Antibody Fv variants against a Clostridium DUF3006 protein

The starting design was an antibody Fv modelled against a DUF3006 domain-containing protein from Clostridium, sitting over a helical stretch and the neighbouring strands and loops.

Target sequence: MQYNSNKFIIDRVEGNIAVCEDNKGNMININIKYIIGKIKEGSVIIKKNSLYYIDENLTKKRKKEIEELVKGLWVE

Starting design: VH: QVQLQQWGAGLLKPSETLSLTCAVYGGSYGVTFDSWIRQPPGKGLEWIGEINPARLIFYNPSLKSRVTMSVDTSKNQFSLKVSSVTAADTAVYFCARTNFGEDITEVWGKGTTVTVSS VL: QSVLTQPPSASGTPGQRVSISCSGSSSNIGAEDVWWYQQLPGTAPKLLIFDNNQRPSGVPDRFSGSKSGTSASLAISGLRSEDEADYYCAALDLSTSETVFGTGTKVTVL

Modelled complex:
């Protein structure tokens, strides 16, 4: 298990605000002007130098992990 | 190294439209914000607006109804228009580019003095 | 309205440490990182500190920044005559999506 305080998940977008979940499950608000990439609910973003970069690989990994959990088969 | 040159009319009458252009020379690192900032004589800095890397434009809410920013990507230029100017728009106007790479860099133009006659 | 408050002036003698406060709110400094700018007389501002405490390449380490709660501070150690300038803090206001500058502090080297 990796703990990464710079990692966030986009829960939803309301106007110019992406409502995101941090590594501890707290919700925080991030202005979309600072999110780099195609903004989509469920995307994983990594903070670097004031900007938040959508990480396509981690997004795909998380999506796959959620699909496996919904099937009730595995927990990593 | 990145350099910014800016130009536009410096003397205006009330109700005219202020029009400024900023040209960016030198390498771009791909993730840039382009901004306009003004400074009335003897006063502090006021952010006017900026263009983010996705070409979305964000404006100072107090100015939004009168301000238009635009980009000409073929010329690596970005522009500011302020309509219906008054003496309150008299200021030095700066353009700036912030580049987010391994190291953050920010380069400012030298400023354009704009005077709106009373 | 959304404005970051700074003292109008600060002073010191060469070699001293000068600190400049920047006070904001939960929607700006409390939510977003603080940037600092130096403006030498007759020139455009120059980025001095980003992300609360990070220095761009070329900025001396005698400039340092910090943030706590809704306030931020710029410190200049080993004050030099060339540090005589106006200093501005800045932060995004999350509620308005605007960049808000501080009121500015004139630093005088005695």
């Amino acid at each position: 298990m990796q703990y990464n305080s710079n990692k966030f998940i986009i829960d939803r977008v309301e106007g110019n605000i992406a409502v995101c979940e941090d590594n501890k499950g707290n919700m925080i608000n991030i202005n979309i002007k600072y999110i780099i990439g195609k903004i989509k609910e469920g995307s994983v973003i990594i903070k670097k130098n004031s900007l938040y970069y959508i990480d396509e690989n981690l997004t795909k990994k998380r999506k796959k992990e959620i699909e496996e959990l919904v099937k009730g088969l595995w927990v990593e | 190294q990145v350099q910014l040159q800016q130009w536009g009319a410096g003397l205006l009458k009330p109700s005219e439209t202020l029009s400024l252009t900023c040209a960016v020379y030198g390498g771009s690192y791909g993730v840039t914000f382009d901004s306009w900032i003004r400074q009335p004589p003897g006063k502090g800095l006021e952010w006017i607006g900026e263009i983010n890397p996705a070409r979305l434009i964000f404006y100072n809410p107090s100015l939004k109804s009168r301000v238009t920013m635009s980009v000409d990507t073929s010329k690596n230029q970005f522009s500011l228009k302020v309509s219906s100017v008054t003496a309150a728009d008299t200021a030095v106007y700066f353009c700036a580019r912030t580049n987010f790479g391994e190291d953050i860099t920010e380069v400012w133009g030298k400023g354009t003095t704009v005077t709106v006659s009373s | 309205q959304s404005v970051l408050t700074q003292p109008p002036s600060a002073s010191g003698t060469p070699g001293q440490r000068v600190s400049i406060s920047c006070s904001g709110s939960s929607s700006n400094i409390g939510a977003e990182d603080v940037w600092w700018y130096q403006q030498l007389p007759g020139t455009a501002p120059k980025l001095l500190i980003f992300d609360n405490n990070q220095r761009p390449s070329g900025v001396p380490d005698r400039f340092s920044g910090s943030k706590s709660g809704t306030s931020a501070s710029l410190a200049i150690s080993g004050l030099r005559s060339e540090d005589e300038a106006d200093y501005y803090c800045a932060a995004l206001d999350l509620s308005t999506s605007e960049t808000v500058f501080g009121t500015g502090t004139k630093v005088t080297v005695l």

Every structure and every change in binding described here came from prediction, not measurement. Residues are numbered sequentially along each chain, not by an antibody convention.

In the target helix, K33 formed a salt bridge with heavy-chain E50, made backbone hydrogen bonds with heavy-chain N52, and lay against heavy-chain F58. Heavy-chain F33 and light-chain L92 both covered target K33 and Y34, while light-chain S97 hydrogen-bonded to target N31 and K33. Light-chain L94 rested on target strand residues I17, N29 and N31. Heavy-chain V31 and P53 met target loop residue I36, and heavy-chain F100 and I104, with light-chain D51, faced target N49 to L51. Each variant was built on and compared with the template, the best design so far.

1. Heavy-chain E50F+N52W was far inferior to the starting design by the score. The mutations removed the carboxylate that paired with target K33 and the small amide that bonded to its backbone. No reliable pose emerged. Bulky aromatics probably suited this polar site poorly, although the variant could not separate their effects.

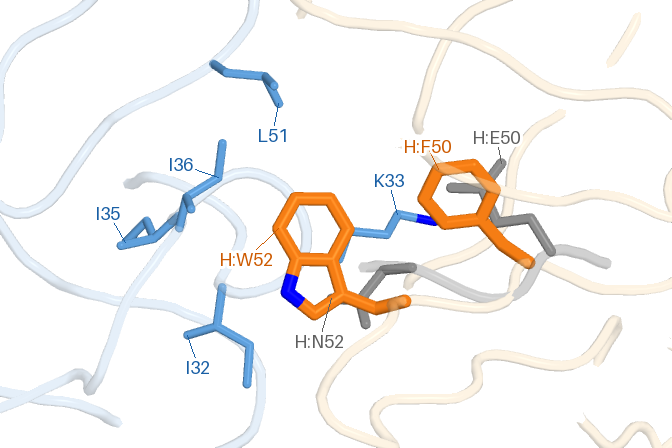
Heavy-chain E50F+N52W with target I32, K33, I35, I36 and L51, showing old side chains in gray, new ones in orange and target residues in blue. Throughout, dashed lines are the polar contacts of just the one model drawn; a bond that most other predictions lack is treated as absent in the text.

2. Light-chain E32T was expected to be a weaker binder. The CDR-L1 glutamate had only grazed target N29 and Y34, and the threonine variant could not be placed with confidence. Such faint contacts did not explain the loss.

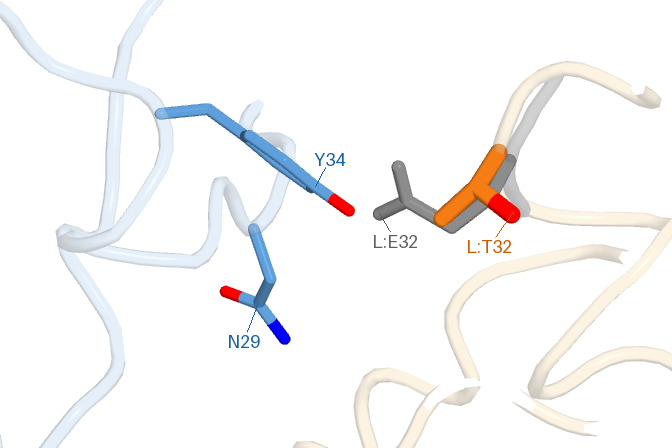
Light-chain E32T, laid onto the template's pose, with target N29 and Y34.

3. With heavy-chain N52Y, the design was expected to be a much weaker binder. The CDR-H2 asparagine had hydrogen-bonded to the backbone of target K33, whereas the tyrosine variant had no dependable pose. Reaching a backbone requires a close approach, which a short amide probably managed better than a large ring.

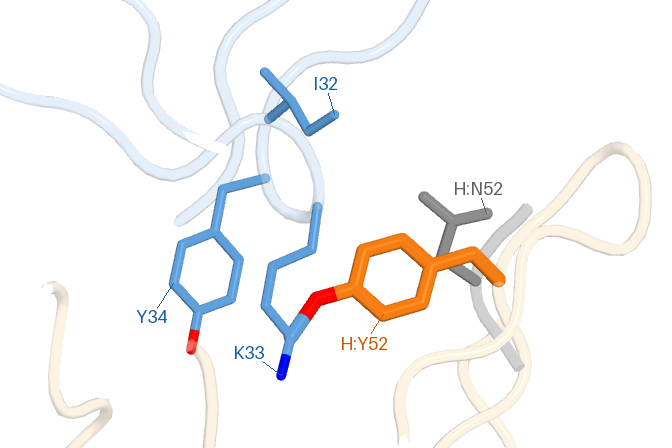
Heavy-chain N52Y beside target I32, K33 and Y34.

4. Heavy-chain F33W proved inferior by the score. The CDR-H1 phenylalanine had lain against target K33, Y34 and L51, and with tryptophan the pose became uncertain. Since both side chains are aromatic, the indole's size or shape was the likely problem.

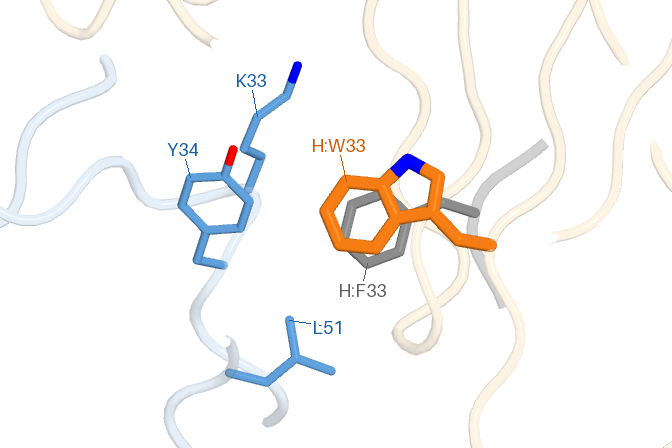
Heavy-chain F33W with target K33, Y34 and L51.

5. Light-chain D33E+L92Q was about level with the template by the score. In CDR-L1, the salt bridge to target K47 disappeared, and the glutamate found no lasting partner. In CDR-L3, leucine had covered target N31, K33 and Y34; glutamine stayed against K33 and Y34 and hydrogen-bonded to both. The heavy-chain G101 backbone gained a bond to target N49, while heavy-chain I104 left that residue and light-chain D51 lost some contact with target S50. Gains and losses may have cancelled, and neither mutation was kept.

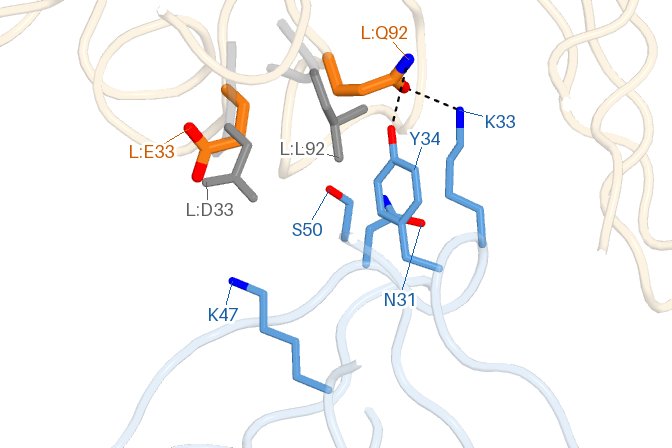
Light-chain D33E+L92Q with target N31, K33, Y34, K47 and S50.

6. Heavy-chain F58L+E102Q gave a design expected to be a weaker binder. The CDR-H2 phenylalanine had rested on target K33, while the CDR-H3 glutamate had scarcely reached target N49. The variant yielded no trustworthy pose. Losing a flat ring against the lysine's hydrocarbon stem was a plausible cause, but the lost charge could also have mattered.

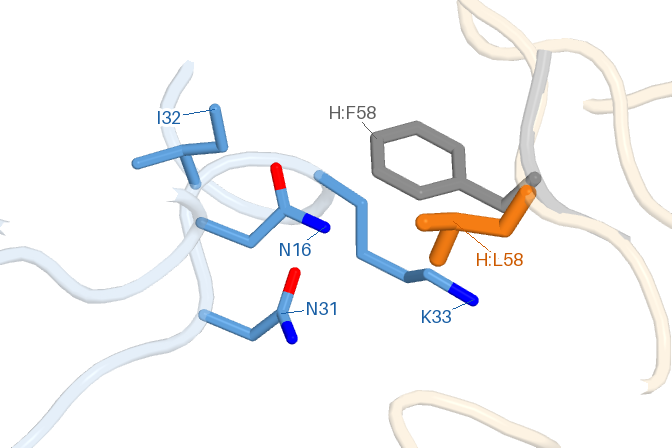
Heavy-chain F58L, laid onto the template's pose, with target N16, N31, I32 and K33.

7. Light-chain L92Q alone left predicted binding about unchanged. Leucine's packing against target N31, K33 and Y34 narrowed to Y34, but glutamine added hydrogen bonds to K33 and Y34. Burying an amide costs it its bonds to water, which may be why the exchange brought no net gain. The leucine stayed.

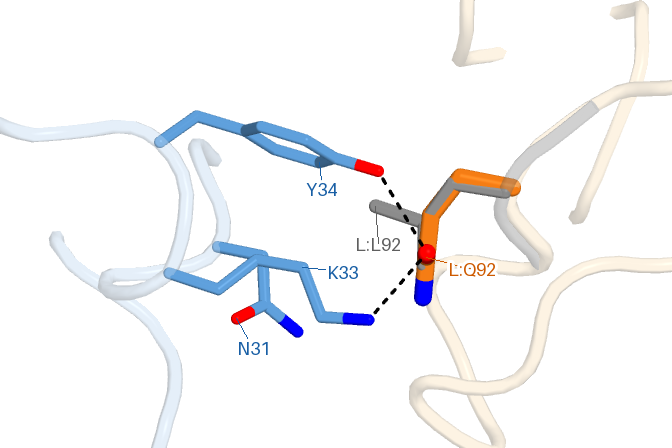
Light-chain L92Q beside target N31, K33 and Y34.

8. Heavy-chain I104Y was neither clearly superior nor inferior by the score. The CDR-H3 isoleucine had leaned on target N49, whereas tyrosine made no consistent contact. Heavy-chain F58 gained packing with target I32, and light-chain S97 with target N16, while light-chain D51 lost its packing and backbone bond with target S50. The isoleucine appeared dispensable, but the starting design remained the template.

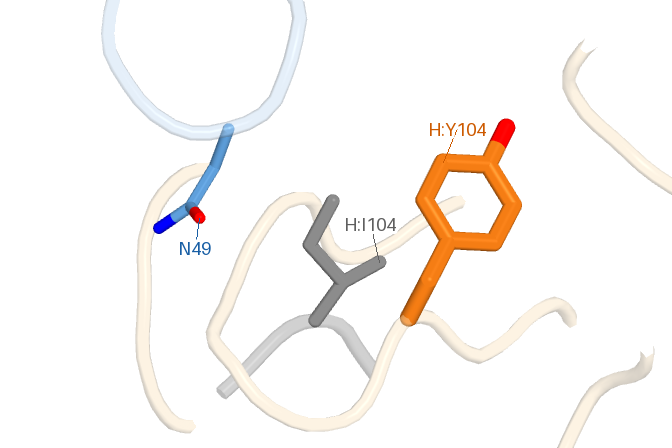
Heavy-chain I104Y with target N49.

9. Heavy-chain P53A+I104N was superior by the score and became the template. In CDR-H2, alanine only brushed target I36, where proline had packed. In CDR-H3, asparagine traded packing on target N49 for a hydrogen bond to target S50. Heavy-chain F33 and F58 gained contact with target I36 and I32, respectively, and the heavy-chain G101 backbone bonded to target N49. Light-chain D51 again lost part of its contact with target S50. A more flexible CDR-H2, or a polar residue facing a polar loop, could have helped; neither mutation could be credited alone.

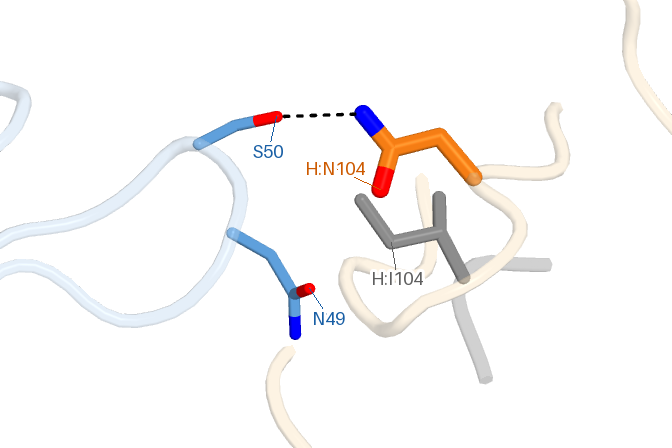
Heavy-chain I104N with target N49 and S50.

10. Heavy-chain N52Y, made on the new template, was far inferior by the score. It again removed the amide that bonded to the backbone of target K33, and again the complex could not be modelled reliably. Replacing the neighbouring proline had apparently made tyrosine no easier to accommodate.

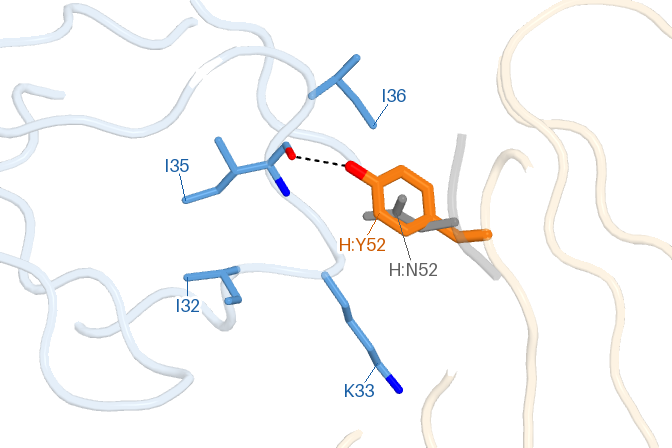
Heavy-chain N52Y with target I32, K33, I35 and I36.

11. Light-chain D93E was expected to be a stronger binder and was carried forward. Aspartate and glutamate alike only skimmed target N31. Nearby in CDR-L3, the light-chain T96 backbone gained a hydrogen bond to target N16, while light-chain S97 stopped packing against it. The longer acid may have adjusted the loop, but its own contacts did not explain the gain.

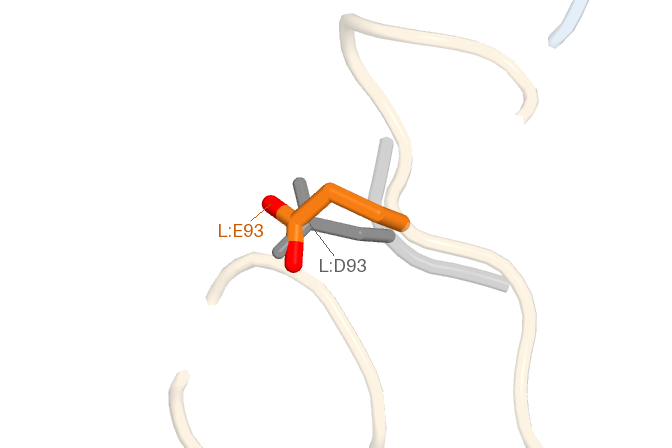
Light-chain D93E, with no target residue close enough to be drawn.

12. Light-chain L92W made the design far inferior by the score. Leucine had covered target N31, K33 and Y34, but the Fv now adopted a different pose, with tryptophan against target N49. Because glutamine had been tolerated here, bulk seemed a likelier cause than polarity.

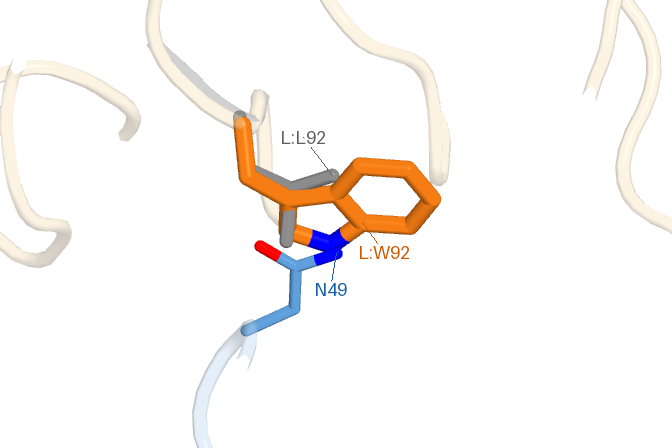
Light-chain L92W with target N49, the old binder laid onto the new pose.

13. With heavy-chain A54N, a stronger binder was expected, and this variant became the template. The CDR-H2 alanine had hardly reached target I36 and G37. Asparagine packed against I36 and hydrogen-bonded to the backbone of target I35 and G37, so a short amide seemed to suit this loop's available peptide groups. Heavy-chain V31 replaced heavy-chain A53 against target I36. The gain came despite heavy-chain F33 leaving target L51 and light-chain T96 losing its bond to target N16.

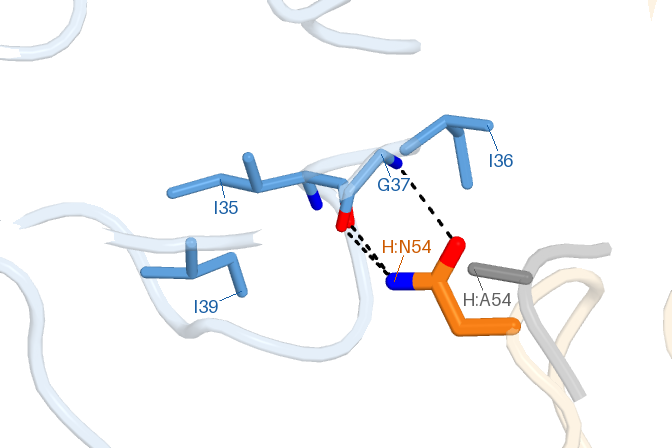
Heavy-chain A54N with target I35, I36, G37 and I39.

14. Heavy-chain N104S was expected to bind about as well as the template. The hydrogen bond to target S50 vanished, and serine made no persistent contact. That bond therefore seemed to contribute little, a reason for caution in using it to explain variant 9. Asparagine was retained.

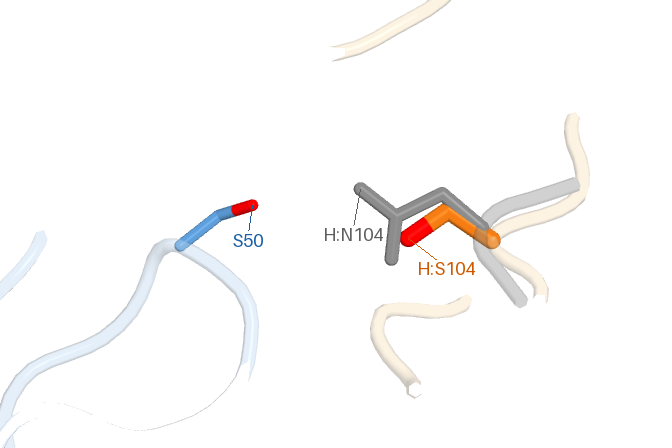
Heavy-chain N104S beside target S50.

15. Light-chain S97R was inferior by the score. The CDR-L3 serine had hydrogen-bonded to target N16 and N31 and, through its own backbone, to target K33. With arginine the pose changed, leaving the new side chain only marginally in contact with target L51. A long, positive residue probably fitted badly in a compact site beside a lysine.

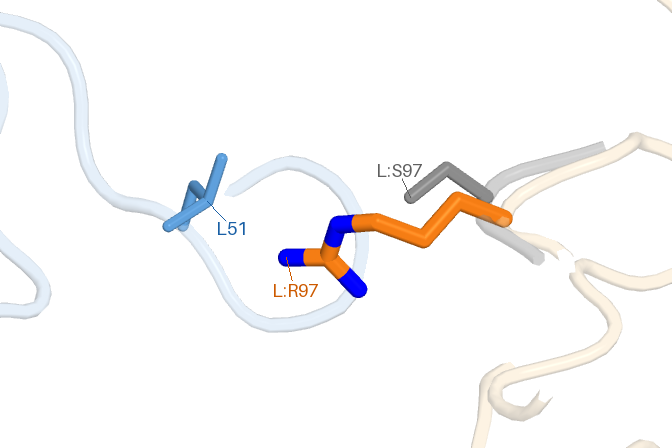
Light-chain S97R with target L51, the old binder laid onto the new pose.

16. Light-chain S97Y was expected to be a much weaker binder. Tyrosine lay against target N16 and I17 in place of serine's hydrogen bonds. Light-chain L92 also lost target K33, and light-chain L94 lost both its packing on target I17 and its backbone bond to target N31. Together with the arginine result, this suggested that large side chains here disturbed the seating of CDR-L3.

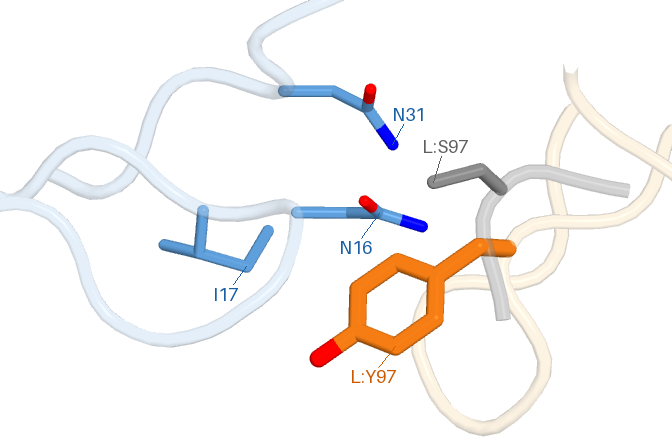
Light-chain S97Y with target N16, I17 and N31.

The best design was variant 13, carrying heavy-chain P53A+A54N+I104N and light-chain D93E. It was far superior to the starting design by the score, and its interface was predicted with confidence.

Final design: VH: QVQLQQWGAGLLKPSETLSLTCAVYGGSYGVTFDSWIRQPPGKGLEWIGEINANRLIFYNPSLKSRVTMSVDTSKNQFSLKVSSVTAADTAVYFCARTNFGEDNTEVWGKGTTVTVSS VL: QSVLTQPPSASGTPGQRVSISCSGSSSNIGAEDVWWYQQLPGTAPKLLIFDNNQRPSGVPDRFSGSKSGTSASLAISGLRSEDEADYYCAALELSTSETVFGTGTKVTVL

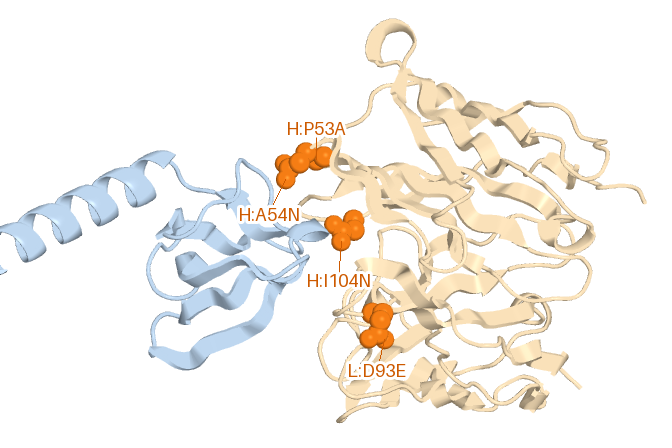
The whole final complex, with the target in pale blue, the binder in pale orange and side chains that differ from the start as orange spheres.

Against this target, the predictions favored a binder that surrounded target K33 and Y34: an acid at heavy-chain 50, a short amide at heavy-chain 52, phenylalanines at heavy-chain 33 and 58, and a medium-sized residue, leucine or glutamine, at light-chain 92. The evidence for heavy-chain 50 and 58 came only from contacts and paired mutations. On one flank, they favored asparagine at heavy-chain 54 for the backbone of target I35 and G37; on the other, a small serine at light-chain 97 for target N16 and N31. Heavy-chain V31 and F100 and light-chain L94 supplied hydrophobic packing, though none was varied.

Glutamate was preferred at light-chain 32 and 93 for reasons the contacts left unclear. Alanine at heavy-chain 53 was favored only as part of a pair, and heavy-chain 104 was permissive. What the predictions most consistently disfavored was added bulk around the target helix: large aromatics at heavy-chain 52, tryptophan at heavy-chain 33 or light-chain 92, and arginine or tyrosine at light-chain 97.